# Designing a minibinder for a gamma-butyrobetaine hydroxylase-like domain

The target was the gamma-butyrobetaine hydroxylase-like N-terminal domain-containing protein from Chloroflexota.

Target sequence: MMNNYLVPVSFLLDEEKRQLILTWSDEHESLHNWETLRWACPCAWCAGEGGQPGMLQSRQSLTSEETTLDNLQPVGRYGLTPIWEDGHKTGIYTFEKLRAMCECDECKKNASQAERYPKR

Starting minibinder: QLLDFNIKKYYEDDGELRYVATNIIKGMTSEEIKKELKEKLKEIIKEIEKKLKEMGLEEYEPFLIIIIGKKDGYSYIRVVLRKKEN

The predicted pose of the binder on its target:
């Protein structure tokens, strides 16, 4: 059973590499480019809701401010909200979504075989 | 040093009171801090629990560790604190 610090264990916000590195209780490390995270923002504004397309669906590129990750805030015991330099902070990324977004070979294989992440 | 934490109040958007322990490190990259954090995790946890006790906040415990590596040569270790479960 997991202890006080094992789900997930740590988050590394690396400004030089513009990456979020998440260490999990099973010692897996998932790597998430900041821009990739922003494109995947699940909030209604970015991703759309109720048949309306999200604001990012028609975009060809994102600005530096839209993809600069200033901070993270935990949500409950199940996820986090990135706080972006452009002031955006409405996306709630579950830990399940973050694990599924990892682009290492093992996580990519698992994500393609399992239920789609947005359902969680 | 990795043990020098300052604990501050923080209110969420839902109004829930939280605490965050913050340490500001210069002269180490975020990767170096991550490596030392793995080696010193128990010691860091004990130091934060000690400070919580001194503040009368024994009902709180460390929950998540966030390392923020900045280009200016500073790195920030933020430890999110939460109320213990019974």

The structures and outcomes described here were computed rather than measured, and real binding may differ.

1. The first design changed Arg78 to Gln on the binder's fourth strand, and predicted binding improved. Arginine had formed a hydrogen bond with target Asn71, which glutamine only grazed, while binder Phe63 gained contact with target Pro74. That added packing may have outweighed the lost bond. This design became the current lead.

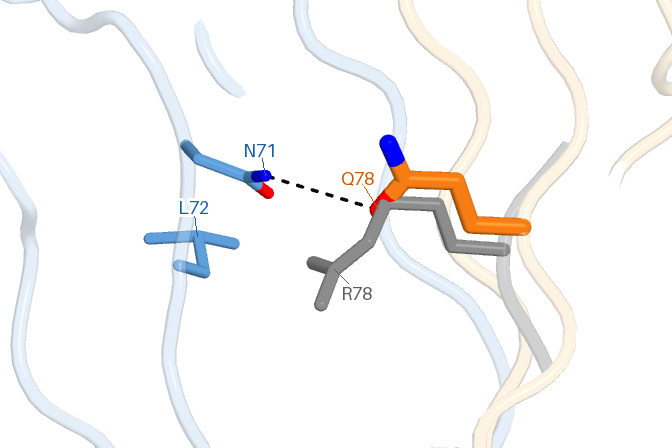
Arg78 to Gln near target Asn71 and Leu72, with the old side chain in gray, the new one in orange and target residues in blue. The close-ups each come from a single predicted structure, whose polar contacts are dashed; some don't hold up in repeat predictions, and the text doesn't count them.

2. Next came Ile65 to Asn on the third strand, together with Arg82 to His on the fourth. Predicted affinity fell sharply. Ile65 had rested against target Ser10 and shared a backbone hydrogen bond with Phe11, while Arg82 had lain against target Arg77 despite their like charges. The new binder could not be placed reliably on the target, and neither replacement could be blamed alone.

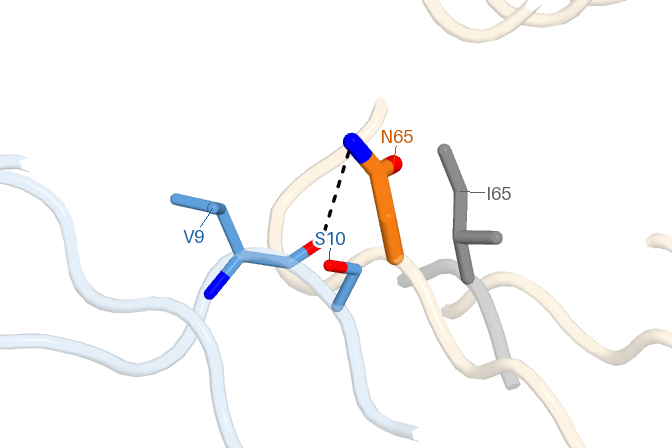
Ile65 to Asn beside target Val9 and Ser10.

3. Ile66 to Leu, on the third strand, put predicted affinity below that of the current lead. Isoleucine had packed against target Leu72, whereas leucine met Phe11 and Leu13 instead. The two side chains are the same size, but isoleucine branches closer to the backbone, a shape that favors strands and may have fitted this spot better.

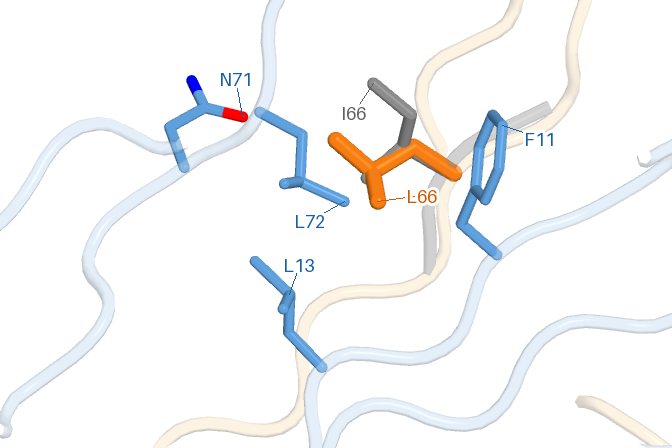
Ile66 to Leu among target Phe11, Leu13, Asn71 and Leu72.

4. According to the prediction, Ile66 to Phe made the binder much worse at holding the target. No dependable bound arrangement emerged, leaving the fate of the contact with target Leu72 unclear. Taken with the leucine result, this suggested that the position needed isoleucine's shape as well as its hydrophobicity, and Ile66 stayed.

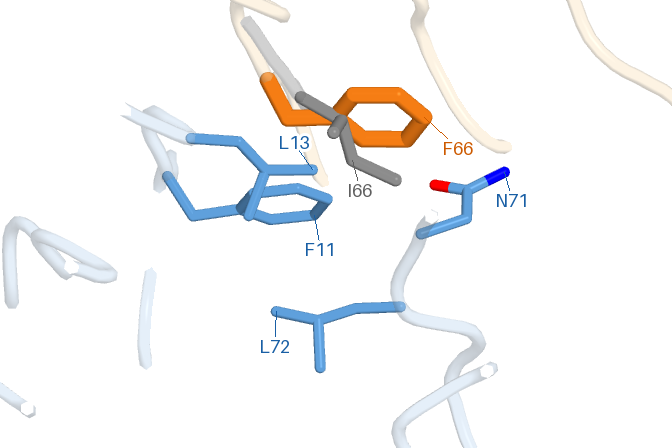
Ile66 to Phe among target Phe11, Leu13, Asn71 and Leu72.

5. After the replacement of Lys34 with Leu in the first helix, binding was predicted to improve. Lysine's salt bridge with target Glu29 gave way to packing against Leu12 and Ile21. Covering those hydrophobic side chains was apparently worth more, even though binder Glu31 also lost its salt bridge with target Lys17 and binder Ile68 eased off target Leu13. Leu34 joined Gln78 in the current lead.

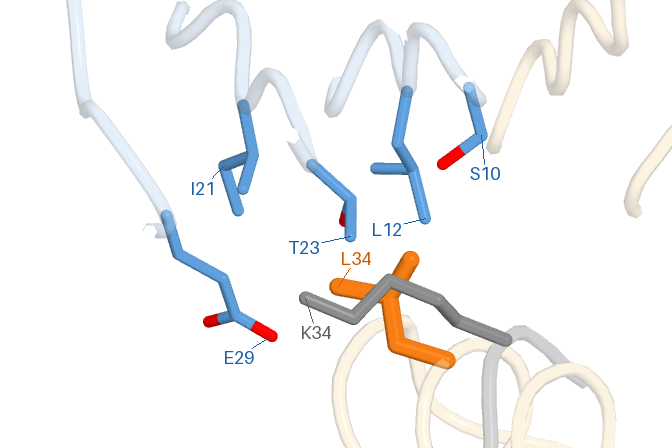
Lys34 to Leu with target Ser10, Leu12, Ile21, Thr23 and Glu29.

6. Further along that helix came Leu41 to Lys. Modelled affinity worsened, and the design was dropped. Leucine had made no consistent target contact, and lysine only brushed Val9. Some contacts returned elsewhere, but binder Leu34 lost target Ile21, and binder Lys70 lost its packing and salt bridge with target Glu15. The charge may have disturbed how the helix sat within the binder.

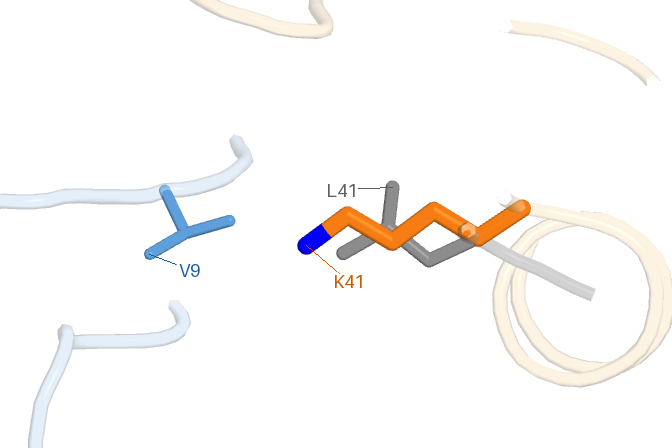
Leu41 to Lys near target Val9.

7. Ile67 to Met and Ile68 to Ser, both on the third strand, severely compromised predicted affinity. Met67 kept the backbone hydrogen bonds to target Phe11 and Leu13 but lost the packing on Leu12. Ile68 had skimmed target Leu13, Asp70 and Asn71, and serine reached only the first. The binder shifted, separating its Leu34 from target Leu12 and Ile21 and breaking the backbone bond from its Gly69 to target Leu13. Either replacement could have been responsible, and neither was kept.

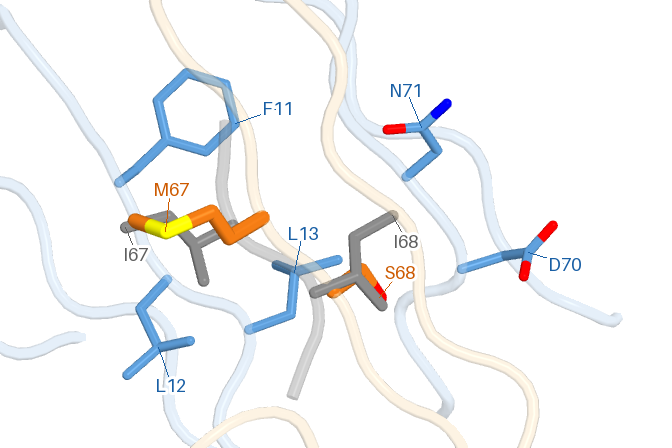
Ile67 to Met and Ile68 to Ser with target Phe11, Leu12, Leu13, Asp70 and Asn71.

8. In the prediction, Leu64 to Ile on the third strand left the binder about as good at holding the target. Leucine had packed against target Pro8, Phe11 and Pro74. Isoleucine kept Phe11 and traded the prolines for Phe95, while binder Glu31 regained its salt bridge with target Lys17. The exchange seemed roughly even, and the current lead stood.

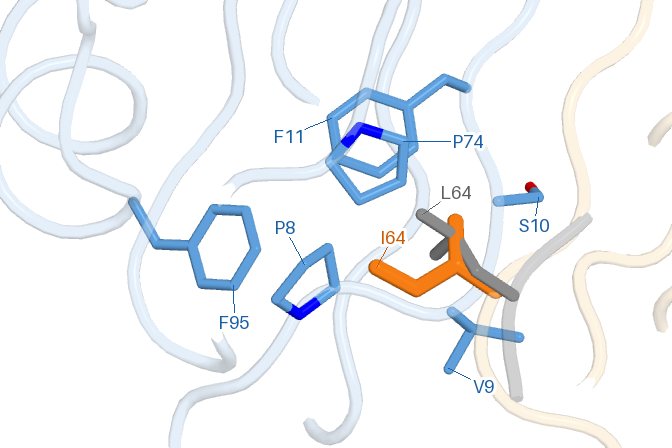
Leu64 to Ile with nearby target residues, including Pro8, Phe11, Pro74 and Phe95.

9. With Phe63 to Tyr, also on the third strand, computed binding improved. Phenylalanine had lightly touched target Pro74, Gly76 and Arg77, and tyrosine added equally faint contacts with Tyr78 and Phe95. The salt bridge from binder Glu31 to target Lys17 returned too, but it had also done so in designs that brought no gain. The contacts offered no firm explanation, but Tyr63 was carried forward.

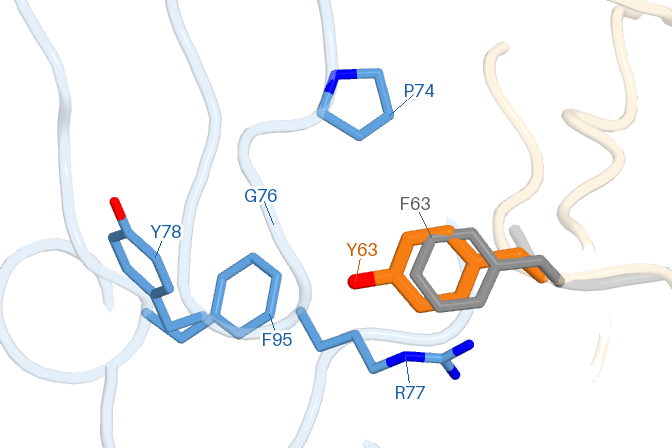
Phe63 to Tyr near target Pro74, Gly76, Arg77, Tyr78 and Phe95.

10. The next design paired Glu12 to Asn on the first strand with Gly69 to Lys on the third. Predicted affinity rose, and both entered the current lead. Little changed in their contacts: position 12 still grazed target Gln73, and position 69 kept its backbone bonds to target Leu13 and Glu15. A more positive binder might have suited the target's acidic residues, or losing a flexible glycine might have steadied the strand, but neither replacement was tested alone.

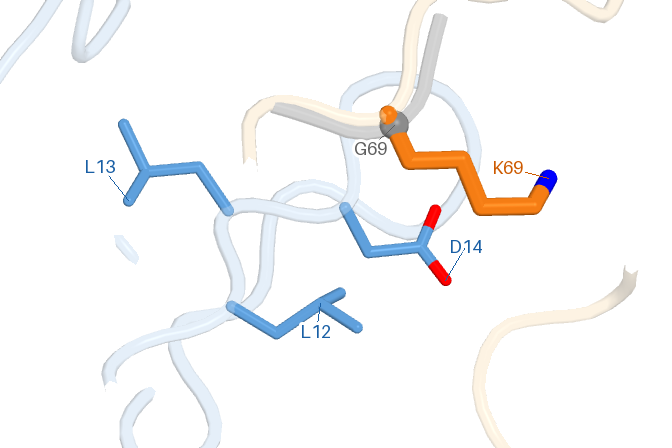
Gly69 to Lys beside target Leu12, Leu13 and Asp14.

11. Ile65 to Gln with Lys69 to Trp, both on the third strand, left expected affinity far below that of the current lead. Position 65 lost its backbone bonds to target Val9 and Phe11, and glutamine simply leaned on Phe11. Position 69 lost those to target Leu13 and Glu15, with tryptophan packing on Leu13 and bonding to the Asp70 backbone. Binder Ile66 took over the bonds to Val9 and Phe11, suggesting that the pair had made the strand slip out of register.

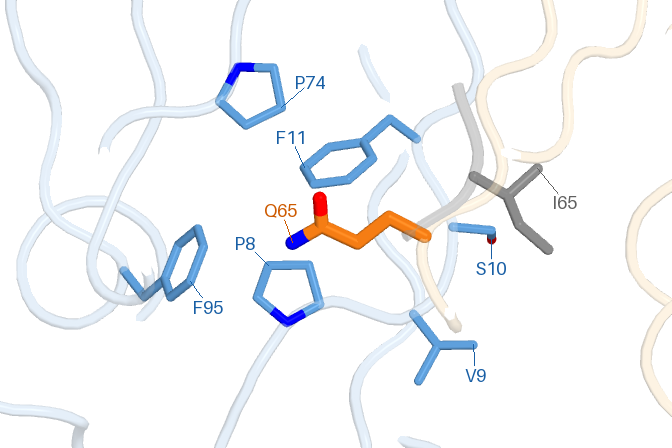
Ile65 to Gln with nearby target residues, including Val9, Ser10 and Phe11.

12. Ile33 to Trp, in the first helix, was predicted to make the binder's hold neither better nor worse. Both side chains packed against target Leu12. Small gains elsewhere, such as binder Leu41 meeting target Val9, may have been offset as binder Ser30 left target Leu12 and binder Lys38 lost its salt bridge with target Glu27. The large ring was tolerated but not adopted.

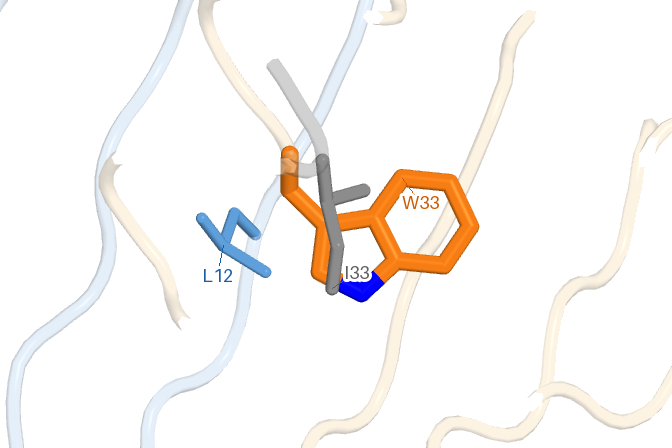
Ile33 to Trp beside target Leu12.

13. After Leu37 to Asn in the same helix, modelled binding was greatly reduced. Leucine had only brushed target Ser10, and asparagine made no lasting contact, so the damage looked indirect. Despite a few new contacts elsewhere, binder Ile33 and Leu34 both came off target Leu12, and binder Ser30 lost its hydrogen bond to target Asp14. Leu37, which stayed, probably helped seat the helix through hydrophobic packing within the binder.

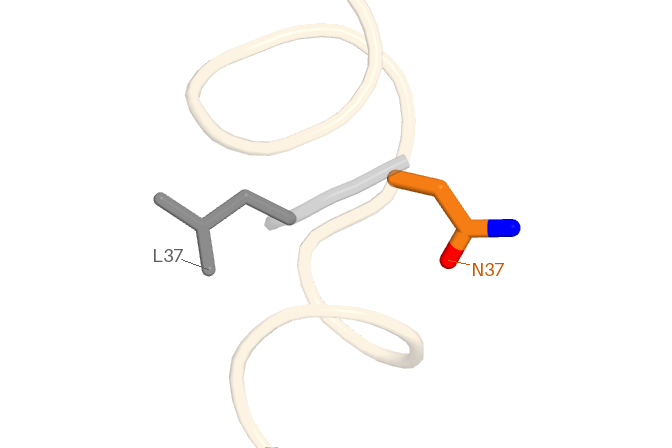
Leu37 to Asn, with the old binder overlaid on the new pose and no target residue near enough to draw.

14. Leu64 to Ile came up again, now on a binder carrying Asn12, Tyr63 and Lys69. Predicted affinity held about steady. Isoleucine once more kept target Phe11 and exchanged Pro74 for Phe95, suggesting that this hydrophobic patch accepted either shape. The current lead retained leucine.

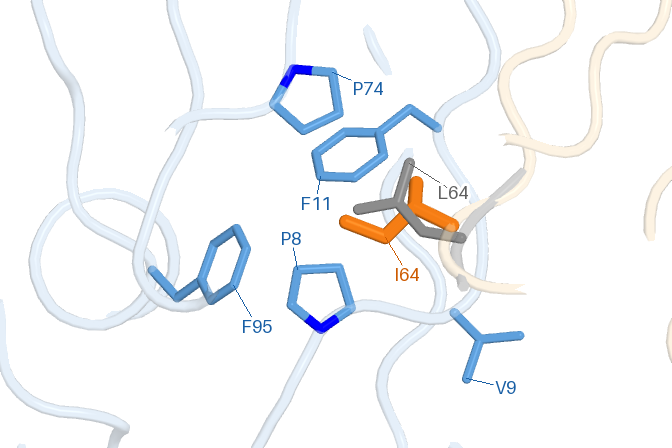
Leu64 to Ile with target Pro8, Val9, Phe11, Pro74 and Phe95.

15. Glu85 to Arg, in the loop at the binder's tail, lowered computed affinity. Glutamate had formed a salt bridge with target Arg77, so arginine set two positive charges side by side. Their repulsion plausibly loosened this end of the interface, where binder Lys83 lost a backbone hydrogen bond to Arg77 and binder Val80 came off target Pro74. The replacement was discarded.

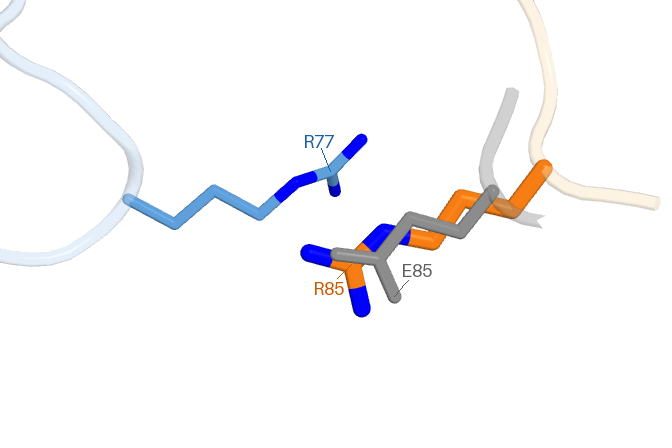
Glu85 to Arg beside target Arg77.

16. According to the prediction, Asp13 to Tyr in the loop after the first strand made little difference to the binder's hold. Aspartate's salt bridge with target Lys89 disappeared, while tyrosine packed against target Asn71, Gln73 and Ile83 and formed hydrogen bonds with the first two. These contacts may only have repaid the lost charge pair, and the current lead kept Asp13.

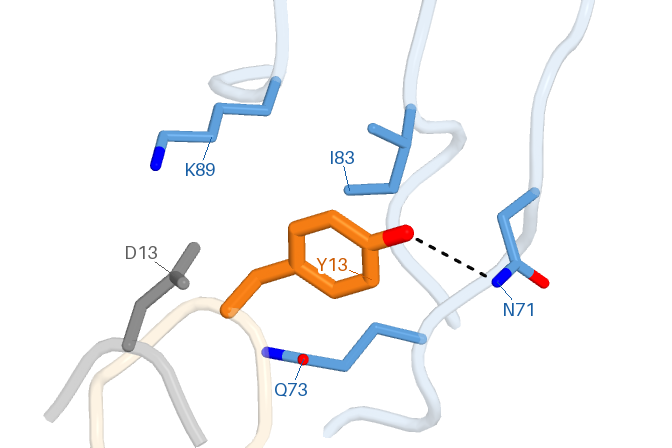
Asp13 to Tyr with target Asn71, Gln73, Ile83 and Lys89.

17. Following two loop replacements, Lys71 to Glu and Glu85 to Lys, predicted binding weakened. Position 71 kept its backbone hydrogen bond to target Glu15 and its packing against Glu15 and Glu16, but now shared their negative charge. Lys85 turned the salt bridge with target Arg77 into a meeting of like charges. Repulsion was likely at both sites, though only position 85 had been reversed on its own. Neither replacement was kept.

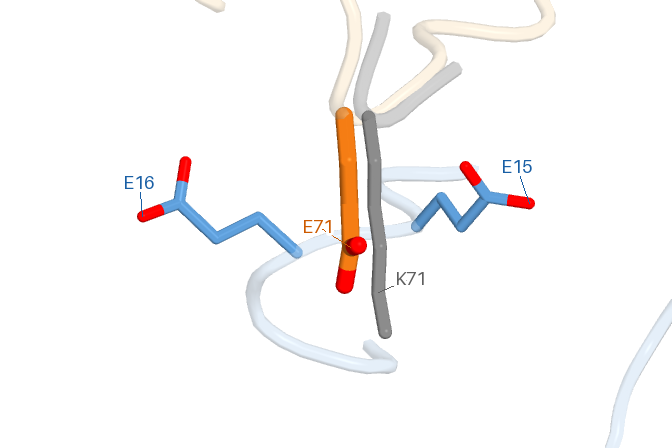
Lys71 to Glu beside target Glu15 and Glu16.

The best overall was design 10, predicted to bind far better than the starting binder. It carried Glu12 to Asn, Lys34 to Leu, Phe63 to Tyr, Gly69 to Lys and Arg78 to Gln.

Final sequence: QLLDFNIKKYYNDDGELRYVATNIIKGMTSEEILKELKEKLKEIIKEIEKKLKEMGLEEYEPYLIIIIKKKDGYSYIQVVLRKKEN

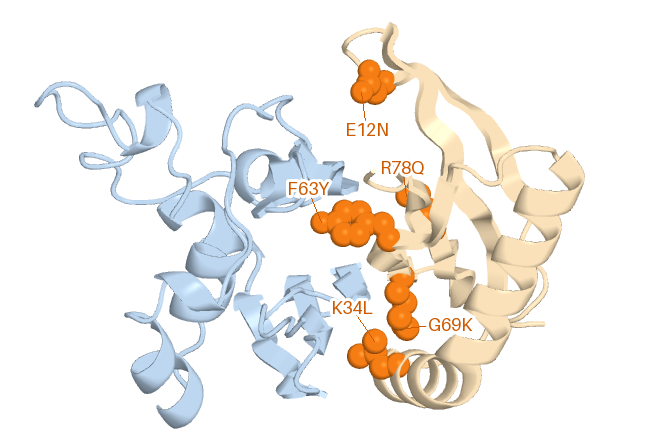
The final complex, with the target in pale blue, the binder in pale orange and side chains that differ from the start as orange spheres.

The predictions favored a binder whose third strand paired, backbone to backbone, with target Val9, Phe11, Leu13 and Glu15 through positions 65, 67 and 69. Isoleucines did best from 65 through 68, although only Ile66, against target Leu72, was tested alone. Position 64 accepted leucine or isoleucine against target Phe11. Tyrosine was preferred at 63 and glutamine at 78, while Asn12 and Lys69 helped as a pair.

On the helix, the predictions favored hydrophobic side chains: leucine at 34 over target Leu12 and Ile21, isoleucine or tryptophan at 33, and leucines at 37 and 41 in an apparently supporting role. At the edges, they favored glutamate at 85 facing target Arg77 and, less certainly, lysine at 71 near target Glu15 and Glu16. They argued against reshaping the strand's isoleucines, making the helix's supporting positions polar, and turning attractive charge pairs into repulsive ones.